# Design review: a helical minibinder against a RelE/ParE family toxin

The binder covers a surface near the N-terminus of its target, a bacterial type II toxin-antitoxin system toxin of the RelE/ParE family. This surface is made of a strand, the helix after it, a short loop and the first turns of the next helix. The binder, an 83-residue helical protein, meets it with helices 3 and 4.

Target sequence: MNHHILFTPQALEDLAQLDTPVAKRIIEKIQWLAEHLDQIQPETLTGAFANLYKLRVGHWRILYTIDAAQSQLTIHVIAHRRNVYKT

Starting binder: DEERLAREAAEEARKARNPEEALRILEEKYRALFRERLEQGEKPSDEEARLFLRFASALLREMGNLSEREKSEIFLAALRLID

A model of the two together, with the target as the first chain:
């Protein structure tokens, strides 16, 4: 089942700041994730962020949440791996 | 140049009332930025595409009346234009 993709305002700004080839790769992986979400075990962040999941694309990390009832995948942050724990 | 894009996006946002007008503004900006390349059958360079996407992001940031769903759909449409 295909989830539809939402971007928060922060995620849109993050995408717009990336080099275009990187942004295209990340979008392709997010689209793949939305199509296959029922078939994978998302990687959670540790600690207090139990409902926040992480997708890895090269050196980039995409933080997202899932609302299964609405078939919704929400992208919150796109950051370089060295900055993930700072946000 | 970045400051100019942000100012232009704010001006265009005042004119747009809905998602369809936002998309029209993006299509017009795309054509204006890339007219010569389109006439030669060329795609935008990566830097030109990045400038366009930054305009799109700034436009959507200024349009507080659009939902996140509407903004997401419009931004994905902007990505398709530069593909």
């Amino acid at each position: 089942m295909n989830h539809h993709i939402l971007f928060t305002p922060q995620a849109l700004e993050d995408l717009a700041q990336l080099d275009t080839p990187v942004a295209k790769r990340i979008i392709e992986k997010i689209q793949w994730l939305a199509e296959h979400l029922d078939q994978i075990q998302p990687e959670t962040l540790t600690g207090a962020f139990a409902n926040l999941y992480k997708l890895r694309v090269g050196h980039w990390r995409i933080l997202y949440t899932i609302d299964a009832a609405q078939s919704q995948l929400t992208i919150h942050v796109i950051a370089h791996r060295r900055n993930v724990y700072k946000t | 140049d970045e400051e100019r894009l942000a100012r232009e996006a704010a001006e265009e946002a005042r004119k747009a009332r809905n998602p369809e007008e936002a998309l029209r503004i993006l299509e017009e900006k795309y054509r204006a930025l890339f007219r010569e390349r389109l006439e030669q059958g060329e795609k935008p360079s990566d830097e030109e595409a990045r400038l366009f996407l930054r305009f799109a992001s700034a436009l959507l940031r200024e349009m507080g009346n659009l939902s996140e769903r509407e903004k997401s759909e419009i931004f994905l449409a902007a990505l398709r234009l530069i593909d």

All structures and outcomes here are computed, so real binding may differ. Each step makes one or more substitutions in the current lead, the best design up to that point, and is compared with it.

## 1. A49G

The A49G variant is predicted to bind the target about as strongly as the current lead. Binder A49, in helix 3, rests its methyl group on target T20. Glycine has no side chain and only grazes that threonine, and elsewhere binder I82 loses its packing on target K24. Neither contact appears to count for much in this design. With no gain, the starting design remains the lead.

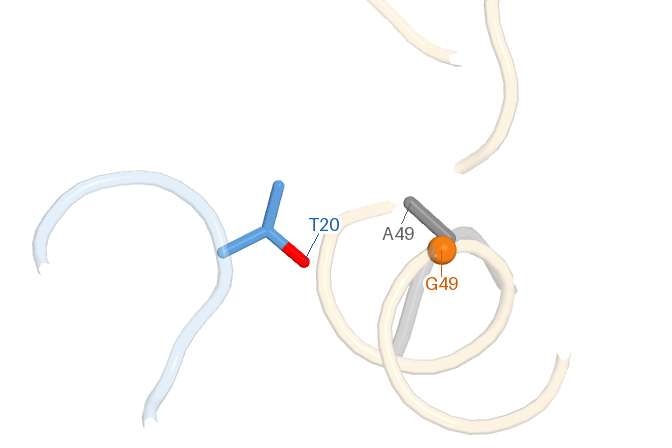
Binder A49G beside target T20, with the old side chain in gray, the new one in orange and target residues in blue. These views use one predicted model apiece and draw its polar contacts as dashes; the text counts only contacts that most of the models share.

## 2. D46P

D46P is expected to lower affinity for the target. Binder D46, near the start of helix 3, hydrogen-bonds through its backbone to target T20 and packs on target P21. With proline here, the complex has no reliable predicted arrangement, so the new contacts are unknown. The substitution replaces a small polar side chain with a nonpolar ring and also removes the backbone NH, and either change could unsettle the approach to the target. D46 stays.

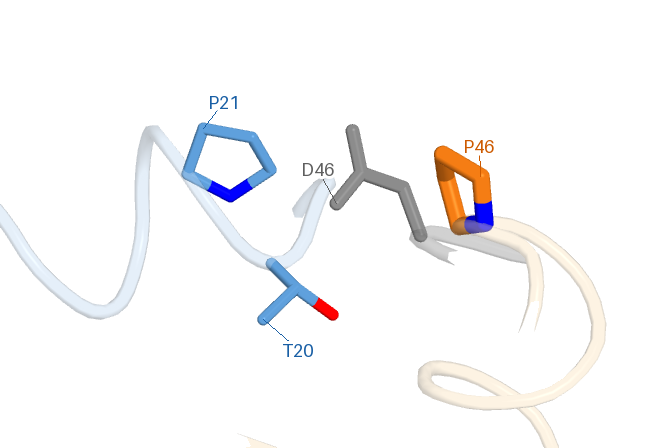
Binder D46P with target T20 and P21.

## 3. R50W+R69Y+I82W

The predicted affinity of R50W+R69Y+I82W is lower than that of the current lead. In the lead, binder R50 makes a backbone hydrogen bond to target T20. Binder R69 hydrogen-bonds to target H4 and packs on H4 and L6, while binder I82 lies against target K24.

The variant cannot be placed on the target with confidence. Bulky aromatic rings at these scattered sites may be hard to accommodate, and two positive charges are removed as well, but the loss cannot be assigned to any one substitution. None is kept.

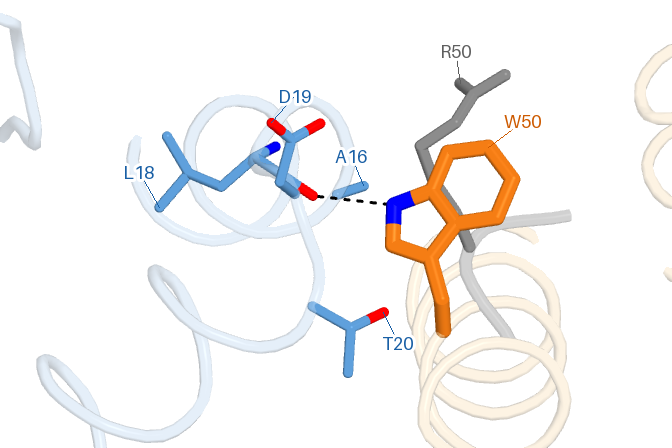
Binder R50W with target A16, L18, D19 and T20.

## 4. D46I

Put simply, D46I is predicted to make the binder hold the target less tightly. The contacts of binder D46 with target T20 and P21 again give way to an uncertain binding geometry. Isoleucine keeps its backbone NH, so the lack of that group cannot explain both results at this position. What proline and isoleucine share is the loss of the carboxylate. Aspartate often stabilizes the first turn of a helix, and it may help position the backbone here. The lead is unchanged.

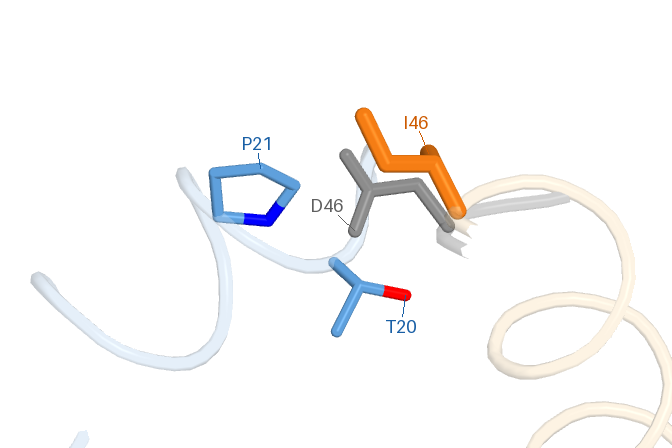
Binder D46I with target T20 and P21.

## 5. F75V

In the prediction, the F75V variant binds less strongly than the current lead. Binder F75 projects from helix 4 onto target L12 and L15, a nonpolar patch well suited to a phenyl ring. With valine, no dependable model of the complex emerges. Valine is hydrophobic too, but it is much shorter and probably cannot fill the space against these leucines. F75 is retained.

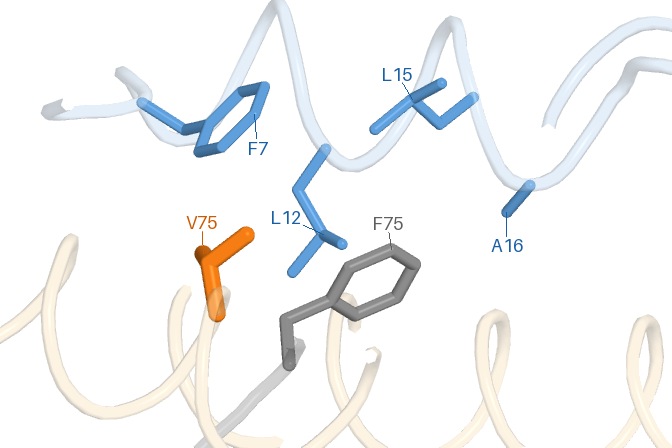
Binder F75V with target F7, L12, L15 and A16.

## 6. L79F

L79F is expected to raise affinity for the target substantially. Binder L79, one turn along helix 4 from F75, packs only on target I27. Phenylalanine keeps that contact and extends it to target A23 and K24, although binder I82 loses its own packing on K24.

The broader ring plausibly covers nonpolar surface that leucine leaves open, including the hydrocarbon stretch of the lysine side chain. The L79F variant becomes the current lead.

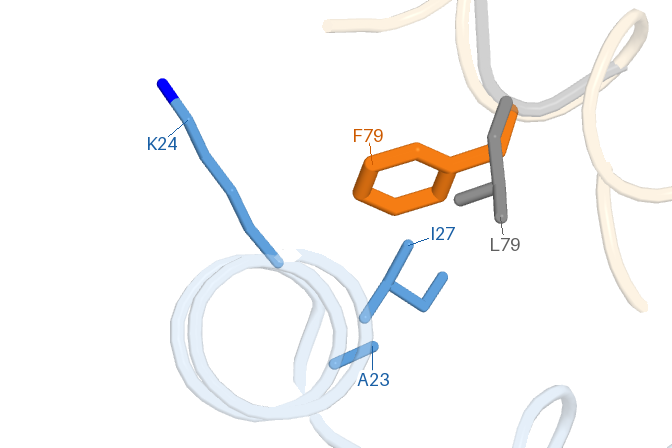
Binder L79F with target A23, K24 and I27.

## 7. R54N+E73W+L76M

Compared with the current lead, R54N+E73W+L76M has a far lower predicted affinity. Binder R54 packs on target A16, whereas the shorter asparagine only skims A16 and Q17. Binder position 73 makes no lasting contact as either glutamate or tryptophan. Binder L76 packs on target F7, and methionine reaches both F7 and I27. Elsewhere, binder R69 stops packing on target H4.

These modest shifts do not readily explain so large a drop, and no substitution is tested alone. All three are discarded.

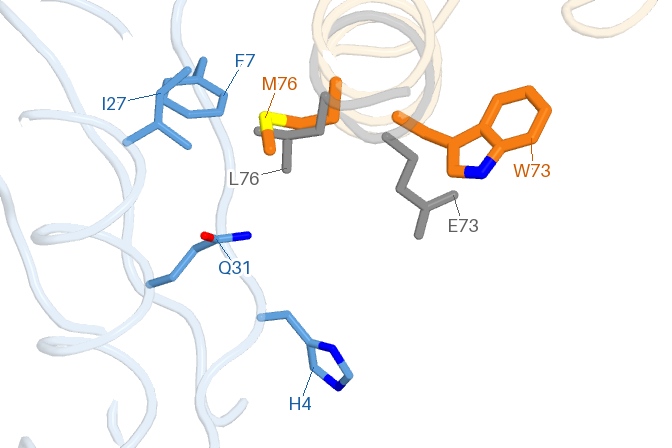
Binder L76M and E73W with target H4, F7, I27 and Q31.

## 8. L53I

In plain terms, L53I gives the binder a tighter predicted grip on the target. Binder L53, in helix 3, hardly reaches target A16, while isoleucine packs against it. Other contacts shift too. Binder R54 gains a hydrogen bond to the backbone of target A16, and binder I82 gains packing and a backbone hydrogen bond with target K24. Binder D83 gives up its salt bridge to that lysine.

Isoleucine has the same volume as leucine but branches closer to the backbone, so the benefit may come from a small change in how the binder sits. I53 joins F79 in the current lead.

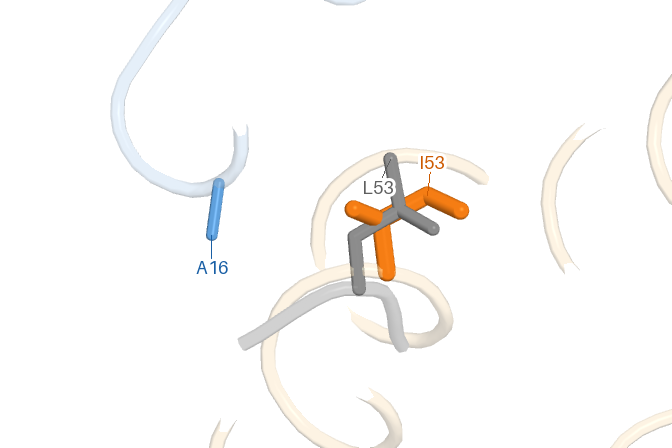
Binder L53I beside target A16.

## 9. F79L

The F79L variant is modelled as binding far less strongly than the current lead. Returning binder position 79 to leucine removes the packing on target A23 and K24 and leaves only that on I27. This mirrors step 6, now with I53 present, and supports the inference that the ring's wider coverage matters. F79 stays.

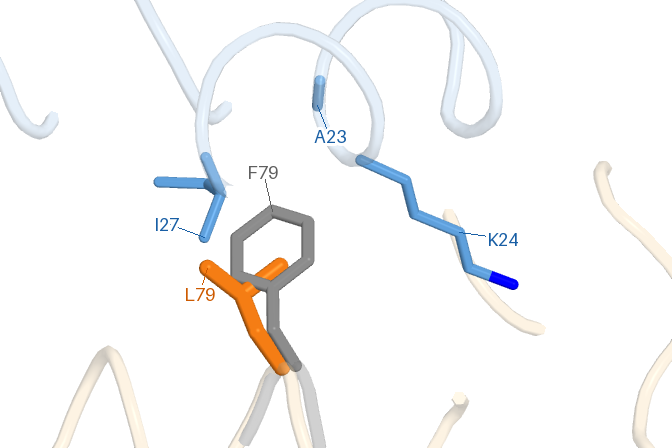
Binder F79L with target A23, K24 and I27.

## 10. E47K

E47K is expected to leave affinity for the target about where it is. Binder position 47 lies in helix 3 next to D46, but neither glutamate nor lysine makes a steady contact with the target. A side chain that stays clear of the partner can often reverse its charge with little consequence, as seems to happen here. The lead keeps E47.

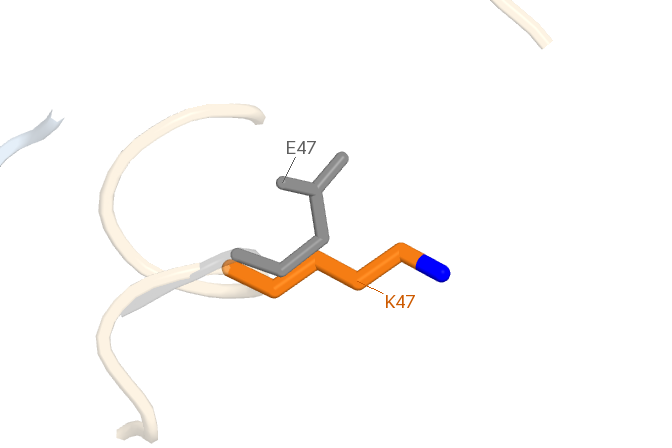
Binder E47K, with no target residue close enough to be drawn.

## 11. F75Y

The computed affinity of the F75Y variant is far below that of the current lead. Like phenylalanine, tyrosine at binder position 75 packs on target L12 and L15, and it adds hydrogen bonds to the backbone of target L12 and A16.

The added bonds therefore do not predict the result. One possibility is that the hydroxyl must shed water and squeeze into a snug nonpolar site, at a cost the bonds do not repay. Together with F75V, this suggests a site sensitive to both size and polarity. F75 remains.

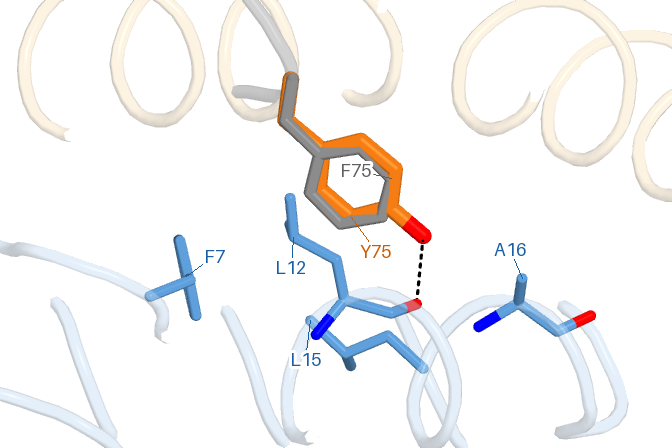
Binder F75Y with target F7, L12, L15 and A16.

## 12. R50Q+S57V+E62G

Simply stated, R50Q+S57V+E62G is predicted to make the binder stick more tightly. Glutamine at binder position 50 keeps the backbone hydrogen bond to target T20 and adds hydrogen bonds to the backbone of target Q17 and L18. Its amide is a natural partner for main-chain groups exposed where a helix ends. Binder S57 only brushes target L12, E13 and A16, whereas valine packs on them. Binder position 62 has no steady contact before or after.

Elsewhere, binder D46 gains packing on target T20, while binder I53 and I82 lose theirs on target A16 and K24, respectively. The gain belongs to the combination, and all three substitutions enter the current lead.

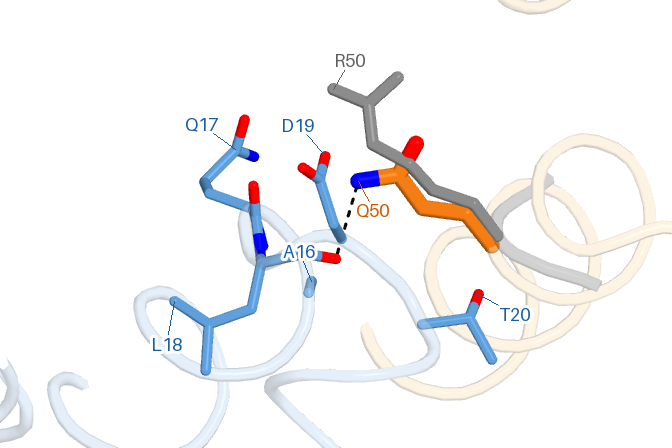
Binder R50Q with target A16, Q17, L18, D19 and T20.

## 13. V57A

Predicted binding of the V57A variant is about as strong as that of the current lead. Alanine at binder position 57 makes only glancing contact with target L12, E13 and A16, where valine packs. Binder I53 and I82 regain their packing on target A16 and K24, respectively, and binder F79 loses its packing on K24.

Valine's bulk thus seems dispensable, perhaps because the other contacts compensate. This does not establish which substitution drives step 12. V57 is kept.

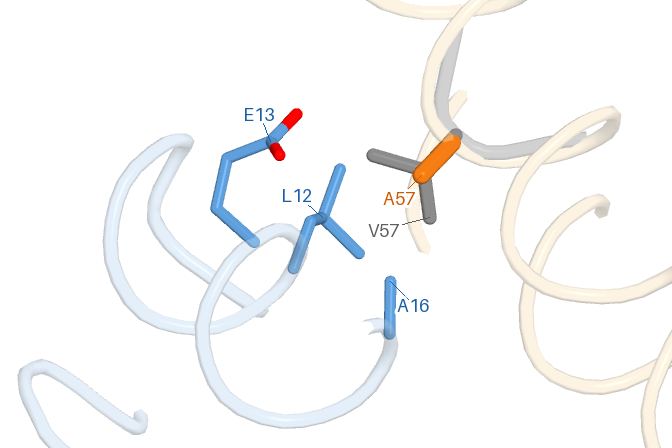
Binder V57A with target L12, E13 and A16.

## 14. R61A+E68D+F75K

R61A+E68D+F75K is expected to lower affinity sharply. In the lead, binder R61 forms a salt bridge with target E13, binder E68 lightly touches target L6, F7, T8 and P9, and binder F75 packs on target F7, L12 and L15. The variant has no trustworthy predicted position on the target.

F75K is a likely contributor, since it brings a charge to a nonpolar site where valine and tyrosine also fare poorly. It is not tested alone, however, so the other substitutions may share responsibility. The lead stands.

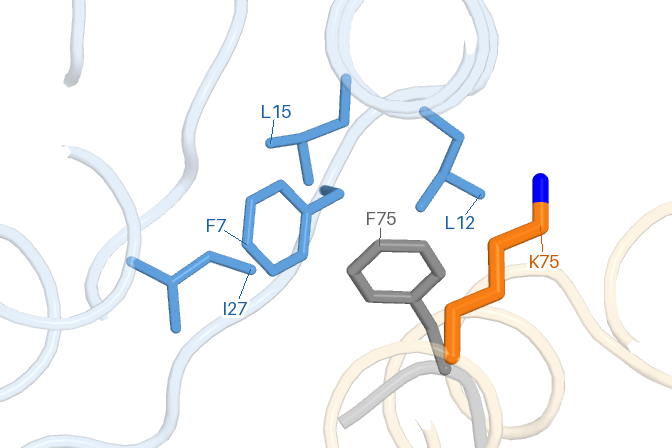
Binder F75K with target F7, L12, L15 and I27.

## 15. R61E

Judging from the prediction, the R61E variant has much the same affinity as the current lead. The salt bridge from binder R61 to target E13 disappears, and glutamate has only marginal contact with target P9 and L12. Binder V57 also stops packing on target E13.

Salt bridges exposed to water often contribute little, which could explain why even a charge reversal is tolerated. It also makes the lost bridge a less likely cause of the drop in step 14. R61 stays.

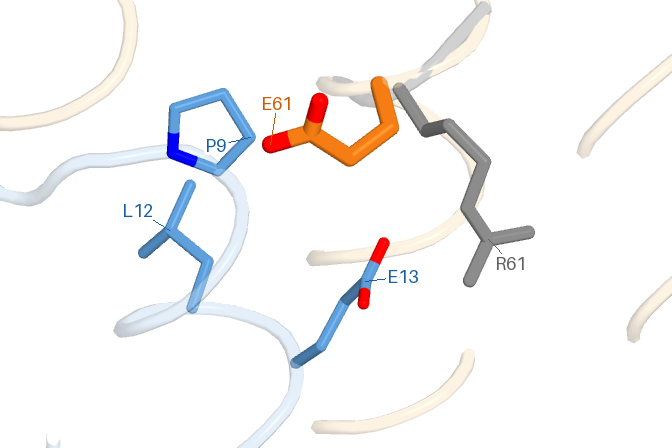
Binder R61E with target P9, L12 and E13.

## 16. R69E

In short, R69E is predicted to leave the binder holding the target about as tightly as before. Binder R69 packs on H4 and L6 of the target strand, and glutamate keeps only the L6 contact. The hydrocarbon portion of either side chain can lie against leucine, so the charge and the reach to histidine appear to matter little. The substitution is not carried forward.

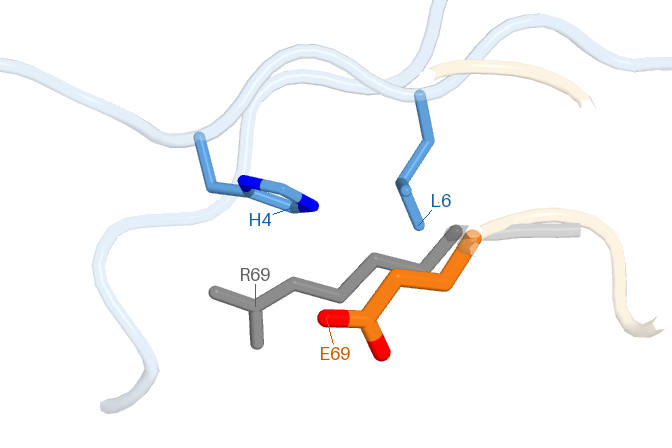
Binder R69E with target H4 and L6.

## The resulting design

The best design overall is the lead from step 12, which carries R50Q+L53I+S57V+E62G+L79F. It is predicted to bind far more strongly than the starting design, and its interface is modelled with confidence.

Final binder: DEERLAREAAEEARKARNPEEALRILEEKYRALFRERLEQGEKPSDEEAQLFIRFAVALLRGMGNLSEREKSEIFLAAFRLID

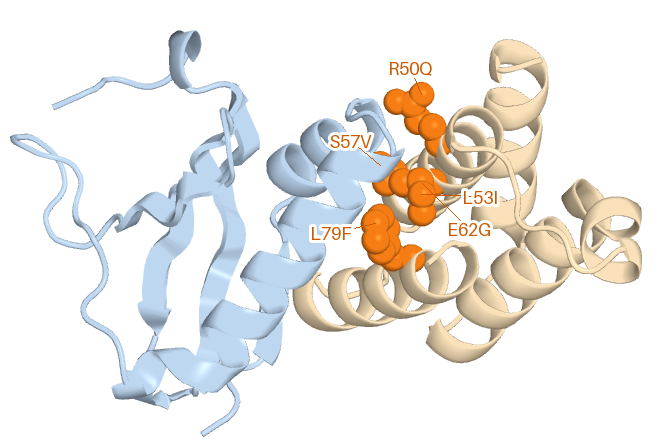
The whole final complex, with the target in pale blue, the binder in pale orange and the side chains that differ from the start as orange spheres.

## What this target wants from a binder

The predictions favor a nonpolar core on binder helix 4, with phenylalanine at positions 75 and 79. F75 covers target F7, L12 and L15, and F79 covers target A23, K24 and I27. Between them, binder L76 packs on target I5, F7 and I27, while binder S72 hydrogen-bonds to the backbone of target F7. The individual importance of L76 and S72 is untested.

On binder helix 3, the predictions favor aspartate at 46, beside target T20 and P21, and isoleucine over leucine at 53. Binder Q50 and R54 supply hydrogen bonds to the target backbone from A16 to L18, though the evidence for each comes only from combined substitutions. There is more freedom elsewhere: glycine at binder position 49, alanine at 57 and single charge reversals at 47, 61 and 69 all leave predicted affinity about the same.

The substitutions to avoid, on these predictions, are valine, tyrosine and probably lysine at binder position 75, leucine at 79, and proline or isoleucine at 46. A close nonpolar fit on helix 4 appears to matter more here than the salt bridges around it.